The target is a YlbF family regulator from Enterococcus, and the sequence used here may be just one domain of it. Its binding site is mostly helical, with a largely hydrophobic surface bordered by charged and polar side chains and some loop residues.

Target sequence: MIYDEAFFEIEDQIDSLVTVIKASETCRNYQIAKQTMHQDPVAQELMRTFSEKKLDFERIEAYGAYAPDFKEKKRAMRTAKRQLDLNEQVSEYRWSETQLQRLLDELTVAISTCFSPTVKVDAGSPFFQSKSSCGGNCHARG

The starting design is a 76-residue minibinder that lays three helices and a loop against this site: METAEEIIREQAAELAERLKALLEEEGVDLFPEFPPEFLTGILYGAVEHGSEEAAREFVRALRAFLRFRAFDEDDE

Predicted structure:
């Protein structure tokens, strides 16, 4: 009973916070850049090419530097990654995603500091920060 | 002039104070039992999919956590 009122207040505060985040330029820039990149056929082809070259290298990586095409496949992967990273739409998506992650990391620090000022924040390691930044799918978003 | 990020930080601090008050009233050790990283993950999901689920998911998890503690009181 008393707990229900406290939970409603927390729920309302979370709804308010999400609303402000979604209205921010940081969040809007991220959503626009994400949509723009997904609609750009050049960016999509570069992503596909990198994924293919990465897979080609990963197939032989277990054999190490003694595999006959180790150096060639590693170079092809790195070249495809460089071309992907230099694409303007991909660049803008990654920049805006980084700004959103910085914002969310700041929120984690702020919340942790209010709870326990001495608490270590896991901002550099969590799966959310590195794995799920592109929608949490490992098959195409590399 | 207050930026959007300053408003966001102020609201996050208000949320943290409400959580702190609830957890202290329940006698919960603030860390490591309820890490704020869980909330940040829910906020990211709200950005991607919509705010309606985020608050309900968080409150559901918080209620479940407090219920687990009640069952574990007679441990050690």
């Amino acid at each position: 009973m008393i707990y229900d009122e406290a939970f409603f207040e927390i729920e309302d505060q979370i709804d308010s916070l999400v609303t402000v985040i979604k209205a921010s330029e940081t969040c809007r820039n991220y959503q626009i850049a994400k949509q723009t990149m997904h609609q750009d056929p050049v960016a999509q082809e570069l992503m596909r090419t990198f994924s293919e070259k990465k897979l080609d290298f990963e197939r032989i990586e277990a054999y190490g530097a003694y595999a006959p095409d180790f150096k060639e496949k590693k170079r092809a992967m790195r070249t495809a990654k460089r071309q992907l990273d230099l694409n303007e739409q991909v660049s803008e998506y990654r920049w805006s995603e980084t700004q959103l992650q910085r914002l969310l990391d700041e929120l984690t620090v702020a919340i942790s500091t209010c709870f326990s000022p001495t608490v270590k924040v896991d901002a550099g390691s969590p799966f959310f920060q590195s794995k799920s930044s592109c929608g949490g799918n490992c098959h195409a978003r590399g | 002039m207050e930026t959007a990020e300053e408003i966001i930080r102020e609201q996050a601090a208000e949320l943290a104070e409400r959580l702190k008050a609830l957890l202290e009233e329940e006698g919960v050790d603030l860390f490591p039992e309820f890490p704020p990283e869980f909330l940040t993950g829910i906020l990211y999901g709200a950005v991607e999919h919509g705010s309606e689920e985020a608050a309900r998911e968080f409150v559901r998890a918080l209620r479940a956590f407090l219920r687990f503690r009640a069952f574990d009181e007679d441990d050690e």

All structures and binding changes here are a model's predictions, not observations. Each design is made from the template, the best design so far, and compared with it. Edited residues always belong to the binder.

## Arg18 and Leu19

What happens with Arg18 to Leu and Leu19 to Gly? In the first helix, Arg18 forms a salt bridge with target Glu9 and a hydrogen bond with Gln13, while Leu19 rests on target Ile10 and Phe115.

Predicted affinity is lower, and the template stays. The model cannot place this binder reliably, so its contacts are unknown. Lost polar links, lost hydrophobic bulk or a helix loosened by glycine could each contribute.

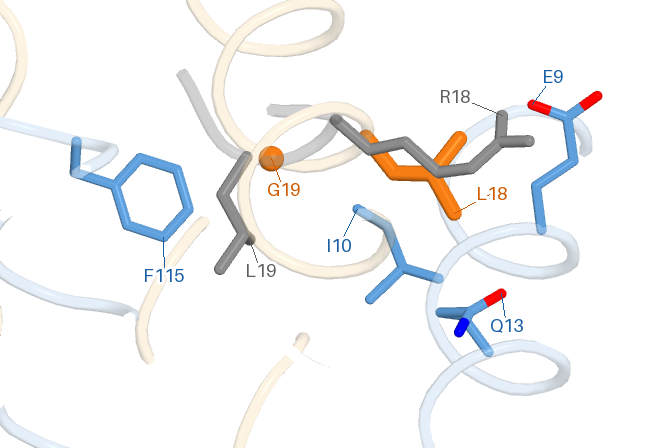
Arg18 to Leu and Leu19 to Gly near target Glu9, Ile10, Gln13 and Phe115, with old side chains gray, new ones orange and target residues blue. Each close-up shows one of several predicted models, with close polar atoms joined by dashes; the discussion ignores those that don't recur across predictions.

## Phe34

How does Phe34 to Ile fare? This loop residue only grazes target Phe115.

The design scores below the template and is dropped. Ile34 makes no lasting contact with the target. So small a contact change explains little, though the ring may help shape the loop.

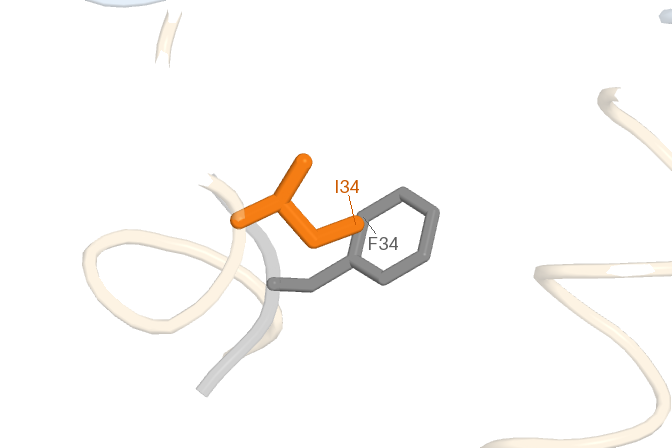
Phe34 to Ile, with no target residue close enough to be drawn.

## Lys20 and Arg56

What follows from Lys20 to Arg and Arg56 to Tyr? Lys20, in the first helix, leans on target Phe115, and Arg56, in the third, brushes target Glu11.

Predicted affinity is about the same, so neither edit is kept. Arg20 hydrogen-bonds to the backbone of target Cys114, and Tyr56 remains marginal. One edge contact seems to replace another.

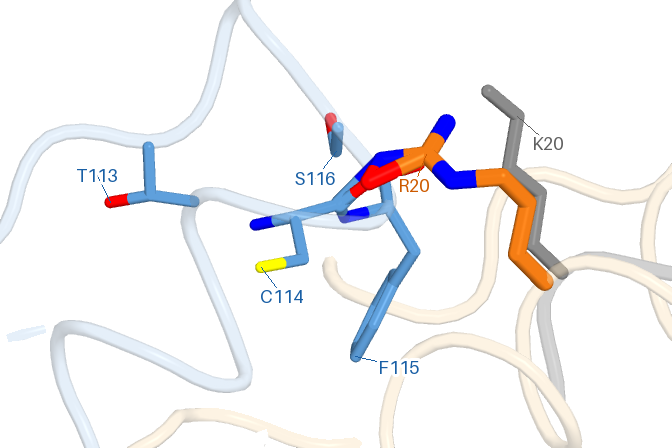
Lys20 to Arg near target Thr113, Cys114, Phe115 and Ser116.

## Ile7 and Phe31

What do Ile7 to Gln and Phe31 to Leu do? Ile7, in the first helix, touches target Val20, and Phe31, in the loop, touches target Val119.

The design ranks level with the template, which stays. Both replacements keep those partners, and Leu31 adds target Ser116. These positions appear to allow some variety.

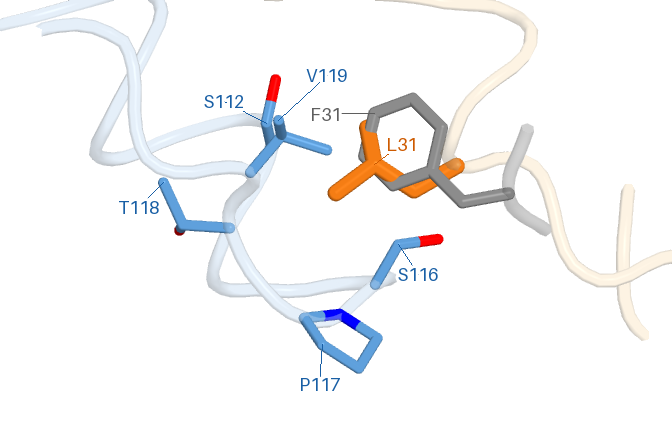
Phe31 to Leu near target Ser116, Pro117 and Val119.

## Tyr44

How does Tyr44 to Trp compare? Tyr44 sits in the second helix, against target Leu104.

Predicted affinity is higher, and this design becomes the template. Trp44 keeps Leu104, reaches target Tyr30, Glu97 and Leu100, and hydrogen-bonds to Gln101. The larger ring probably fills space that tyrosine leaves open, with its NH suiting the polar rim.

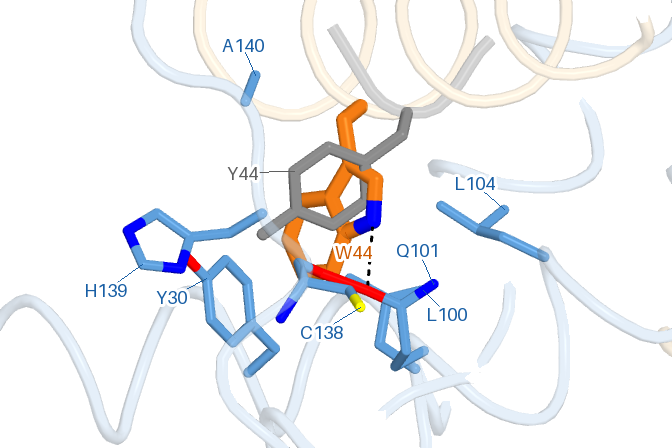
Tyr44 to Trp near target Tyr30, Leu100, Gln101 and Leu104.

## Phe31

What comes of Phe31 to Tyr? In the current template, this loop residue just skims target Ser116.

The predicted effect is neutral, and the edit is left behind. Tyr31 only brushes target Phe115, and its hydroxyl apparently finds no useful partner.

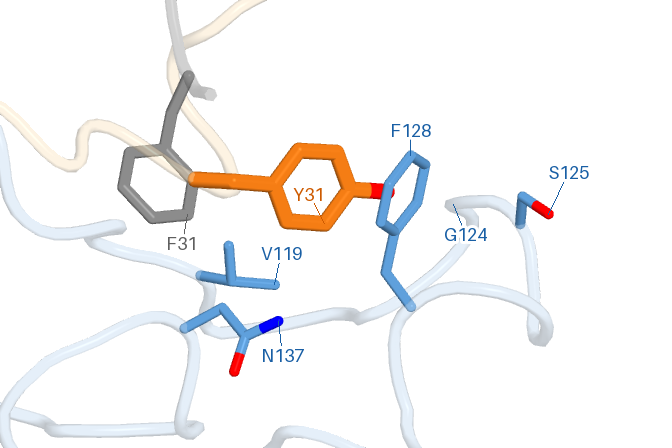
Phe31 to Tyr near target Val119, Ser125 and Phe128.

## Ala16 and Lys20

What about Ala16 to Trp with Lys20 to Arg? Ala16, in the first helix, lies against target Ile111 and Cys114, and Lys20 grazes Cys114.

This is a poorer predicted binder, so the template stays. Trp16 adds target Phe115, which Arg20 scarcely reaches. Since Arg20 appeared earlier in a neutral pair, suspicion falls on tryptophan, which may crowd closely fitted helices.

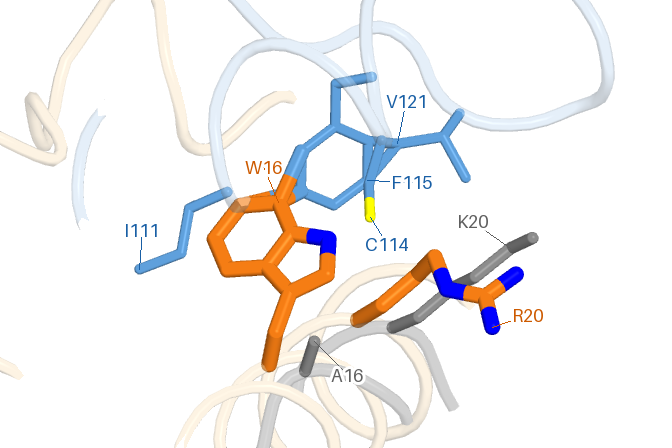
Ala16 to Trp and Lys20 to Arg near target Ile111, Cys114 and Phe115.

## Glu14 and Thr40

Where do Glu14 to Lys and Thr40 to Phe lead? Glu14, in the first helix, touches target Gln13, and Thr40, in the second, hydrogen-bonds to target Thr108.

The design ranks higher, and both edits enter the template. Lys14 still touches Gln13, while Phe40 spreads over target Gln101, Leu104 and Asp105, although binder Trp44 loses its hydrogen bond. The ring may bury more surface, and lysine may suit the acidic target helix nearby, but their shares cannot be separated.

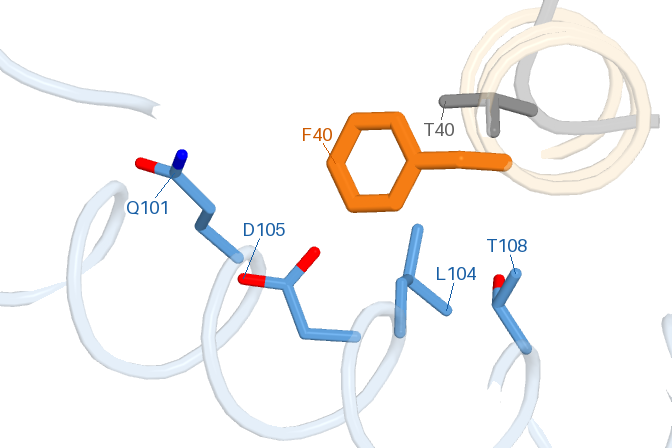
Thr40 to Phe near target Gln101, Leu104, Asp105 and Thr108.

## Arg9 and Glu48

What is the effect of Arg9 to Lys and Glu48 to Tyr? Arg9, in the first helix, forms a salt bridge with target Glu106. Glu48, in the second, forms one with target Lys34 and hydrogen-bonds to Tyr30.

The predicted effect is negative, and neither edit is kept. Both salt bridges disappear. Tyr48 meets target Tyr30, Leu100 and Leu104 and hydrogen-bonds to Gln101, but binder Phe40 and Trp44 lose contacts. It may be competing for their space.

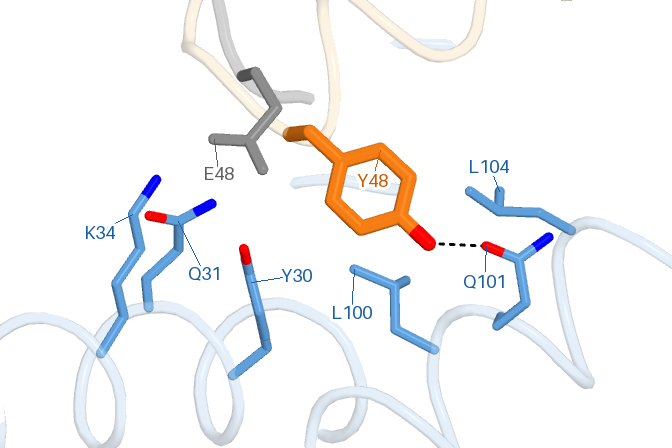
Glu48 to Tyr near target Tyr30, Lys34, Leu100, Gln101 and Leu104.

## Ile8 and Glu33

How do Ile8 to Glu and Glu33 to Ser fare? Ile8, in the first helix, nestles among target Val20, Ile21 and Leu107. Glu33, in the loop, skims target Ser125 and Phe128.

The design scores below the template, which stays. Ser33 has no stable target partner, and Glu8 keeps the same hydrophobic neighbours. Burying a carboxylate among them is the likelier cost.

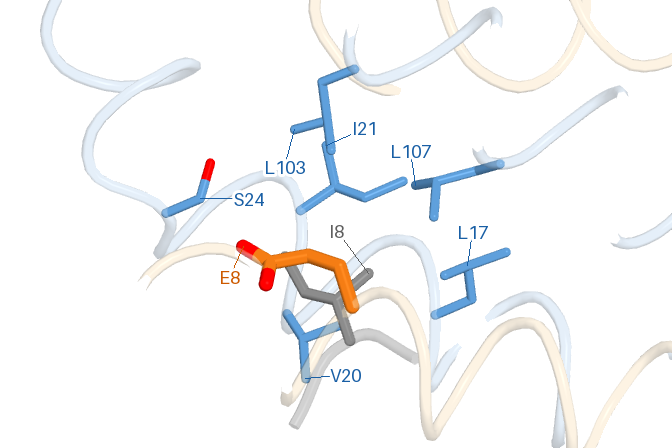
Ile8 to Glu near target Val20, Ile21 and Leu107.

## Lys14 and Ala55

What results from Lys14 to Gln and Ala55 to Phe? Lys14 touches target Gln13, and Ala55, in the third helix, sits against target Glu11 and Ile14.

Predicted affinity is far lower, and the design is dropped. Gln14 gains a hydrogen bond to Gln13, while Phe55 reaches no new partner. The ring may be too bulky for this spot, though losing the lysine's charge could also matter.

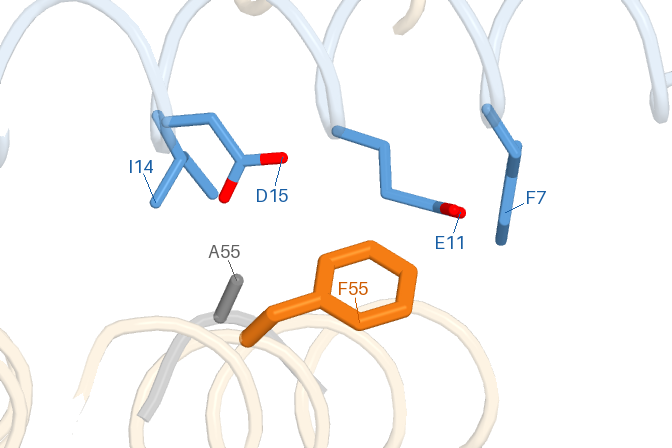
Ala55 to Phe near target Phe7, Glu11, Ile14 and Asp15.

## Ala46 and Leu62

What happens with Ala46 to Val and Leu62 to Arg? Ala46, in the second helix, touches target Val18, and Leu62, in the third, touches target Phe7.

The design ranks far lower, leaving the template unchanged. Its placement on the target is too uncertain to read contacts from. A branched side chain in a snug spot and a charge at a hydrophobic contact are both plausible causes.

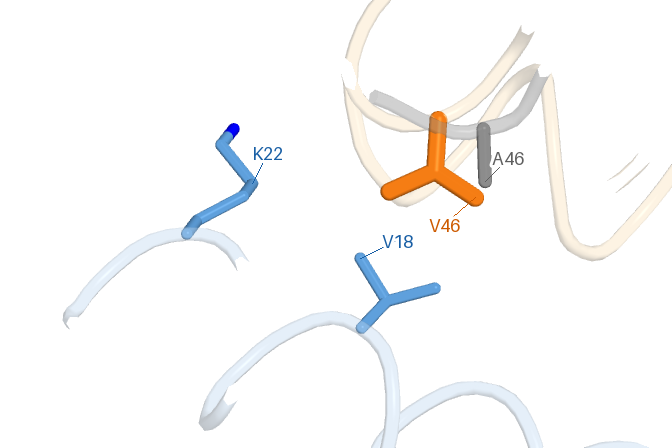
Ala46 to Val near target Val18 and Lys22.

## Glu26 and Leu43

How do Glu26 to Lys and Leu43 to Phe compare? Glu26, in the first helix, hydrogen-bonds to target Tyr3, and Leu43, in the second, rests on target Leu104.

The result is a poorer predicted binder and is set aside. Lys26 touches Tyr3 without the hydrogen bond. Phe43 reaches widely, to target Leu17, Val18, Ile21, Leu104, Leu107 and Ile111, yet binder Ser51 loses target Asp15. The ring may wedge the surfaces apart, but either edit could be responsible.

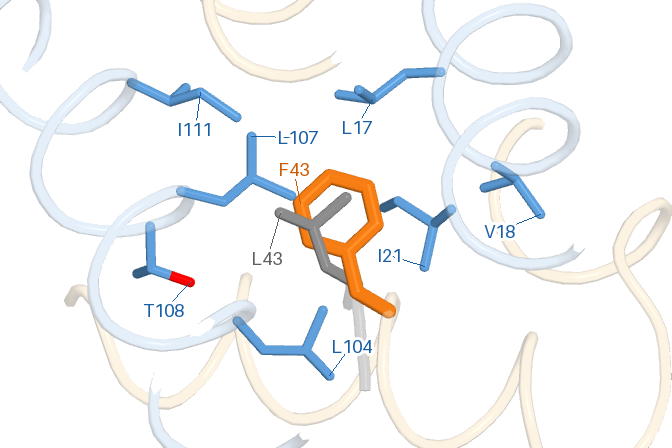
Leu43 to Phe near target Leu17, Val18, Ile21, Leu104, Leu107 and Ile111.

## Arg18 and Ser51

What do Arg18 to Ile and Ser51 to Tyr bring? Arg18 pairs with target Glu9. Ser51, in the third helix, hydrogen-bonds to target Asp15 and touches Val18.

Predicted affinity is essentially unchanged, and the template stays. Ile18 lies against target Glu9, Ile10 and Gln13, while Tyr51 holds no consistent contact. New packing may offset the lost polar links. Arg18 thus looks replaceable, which hints that Gly19 hurt the first design.

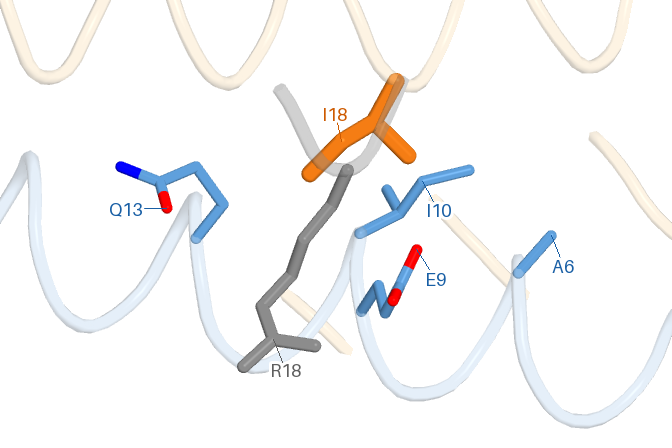
Arg18 to Ile near target Ala6, Glu9, Ile10 and Gln13.

## Ala16 and Glu26

What follows from Ala16 to Gly and Glu26 to Tyr? Ala16 meets target Ile111 and Cys114, and Glu26 hydrogen-bonds to target Tyr3.

The predicted effect is positive, and both edits join the template. Tyr26 lies against target Tyr3 and Phe7. Gly16 only skims the target, while binder Leu15 gains target Ile111. Aromatic packing and a closer approach of the helix could each help, but neither edit is tested alone.

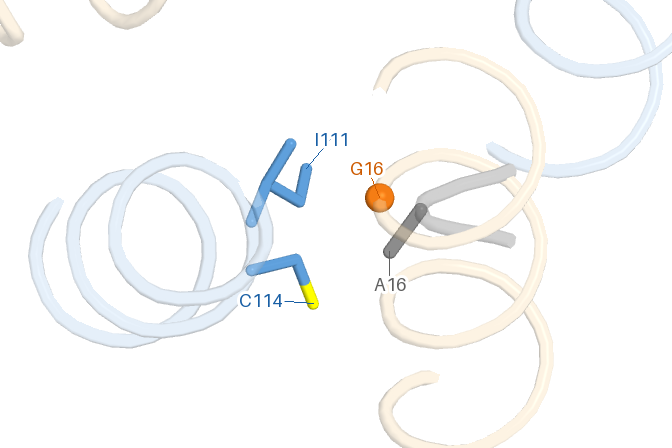
Ala16 to Gly near target Ile111 and Cys114.

## Ile42 and Ala55

What comes of Ile42 to Leu and Ala55 to Arg? Ile42, in the second helix, has no regular target partner, and Ala55 touches target Glu11 and Ile14.

The design ranks lower and is not kept. Leu42 reaches target Ile14 and Arg55 forms a salt bridge with target Asp15, but binder Leu30 and Phe31 lose contacts with the target's loop. As with phenylalanine, bulk at position 55 may shift the binder, though again a second edit clouds the reading.

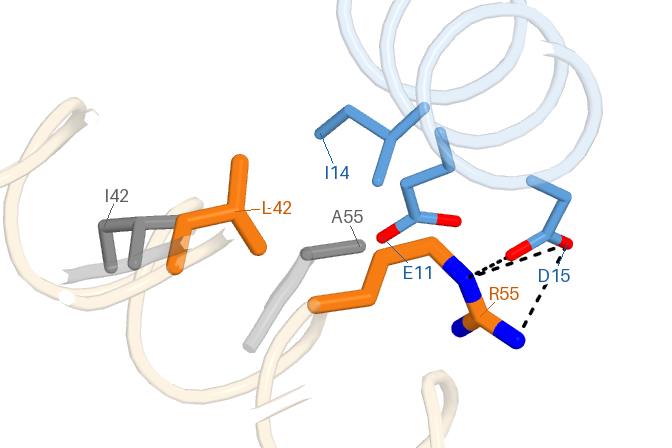
Ala55 to Arg and Ile42 to Leu near target Glu11, Ile14 and Asp15.

## Leu39

How does Leu39 to Ile fare? Leu39, in the second helix, sits against target Thr108 and Ile111.

Predicted affinity is lower, so leucine stays. Ile39 adds target Phe115, but binder Leu30 loses target Pro117, and binder Phe31 loses Phe128 and its backbone hydrogen bond to Phe115 on the target. Branching near the backbone probably disturbs the fit of the adjacent loop.

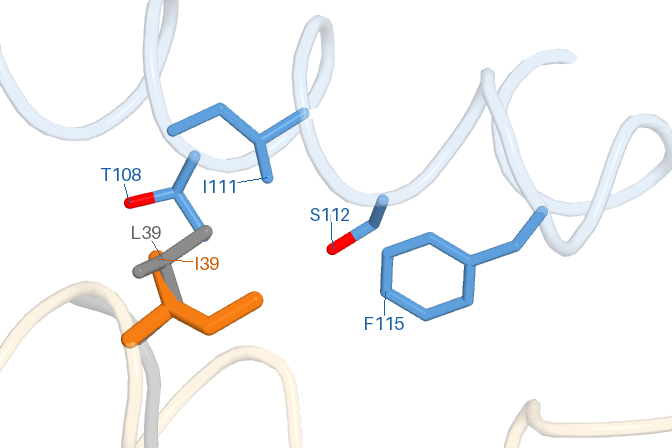
Leu39 to Ile near target Thr108, Ile111, Ser112 and Phe115.

## What this target wants

The best design carries Glu14 to Lys, Ala16 to Gly, Glu26 to Tyr, Thr40 to Phe and Tyr44 to Trp. It ranks far above the start, and its interface is predicted with confidence.

Final sequence: METAEEIIREQAAKLGERLKALLEEYGVDLFPEFPPEFLFGILWGAVEHGSEEAAREFVRALRAFLRFRAFDEDDE

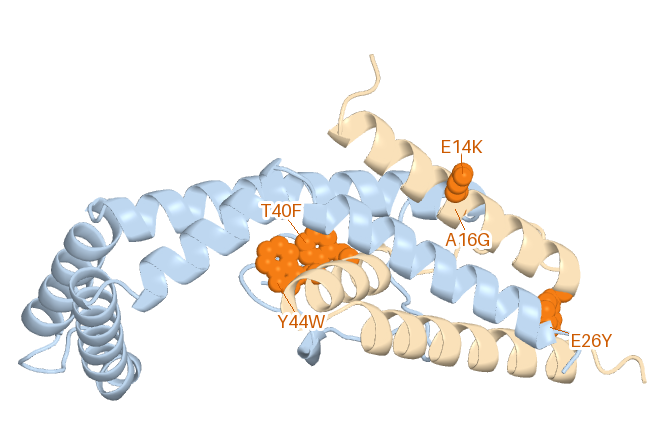
The final complex, with the target pale blue, the binder pale orange and side chains that differ from the start as orange spheres.

The predictions favor aromatic side chains at the margins of the hydrophobic surface. The clearest case is binder Trp44, between target Tyr30 and Leu104. Binder Phe40 over target Leu104 and Tyr26 beside target Tyr3 and Phe7 fit the pattern, though each arrives with another edit.

In the middle, they favor keeping the binder's aliphatic Ile8, Leu19, Leu39, Leu43 and Leu62, with small residues at 16, 46 and 55. In the loop they favor Phe34, which ends up against target Phe115 and Phe128. At the rim they favor the salt bridges from binder Arg9 to target Glu106 and binder Glu48 to target Lys34. Binder positions 7, 18, 20, 31, 51 and 56 appear more tolerant.

Much of this rests on paired edits, but the predictions argue against charges on hydrophobic patches, bulk where helices meet closely, and isoleucine at 39. An added contact does not ensure higher predicted affinity, especially when others are lost around it.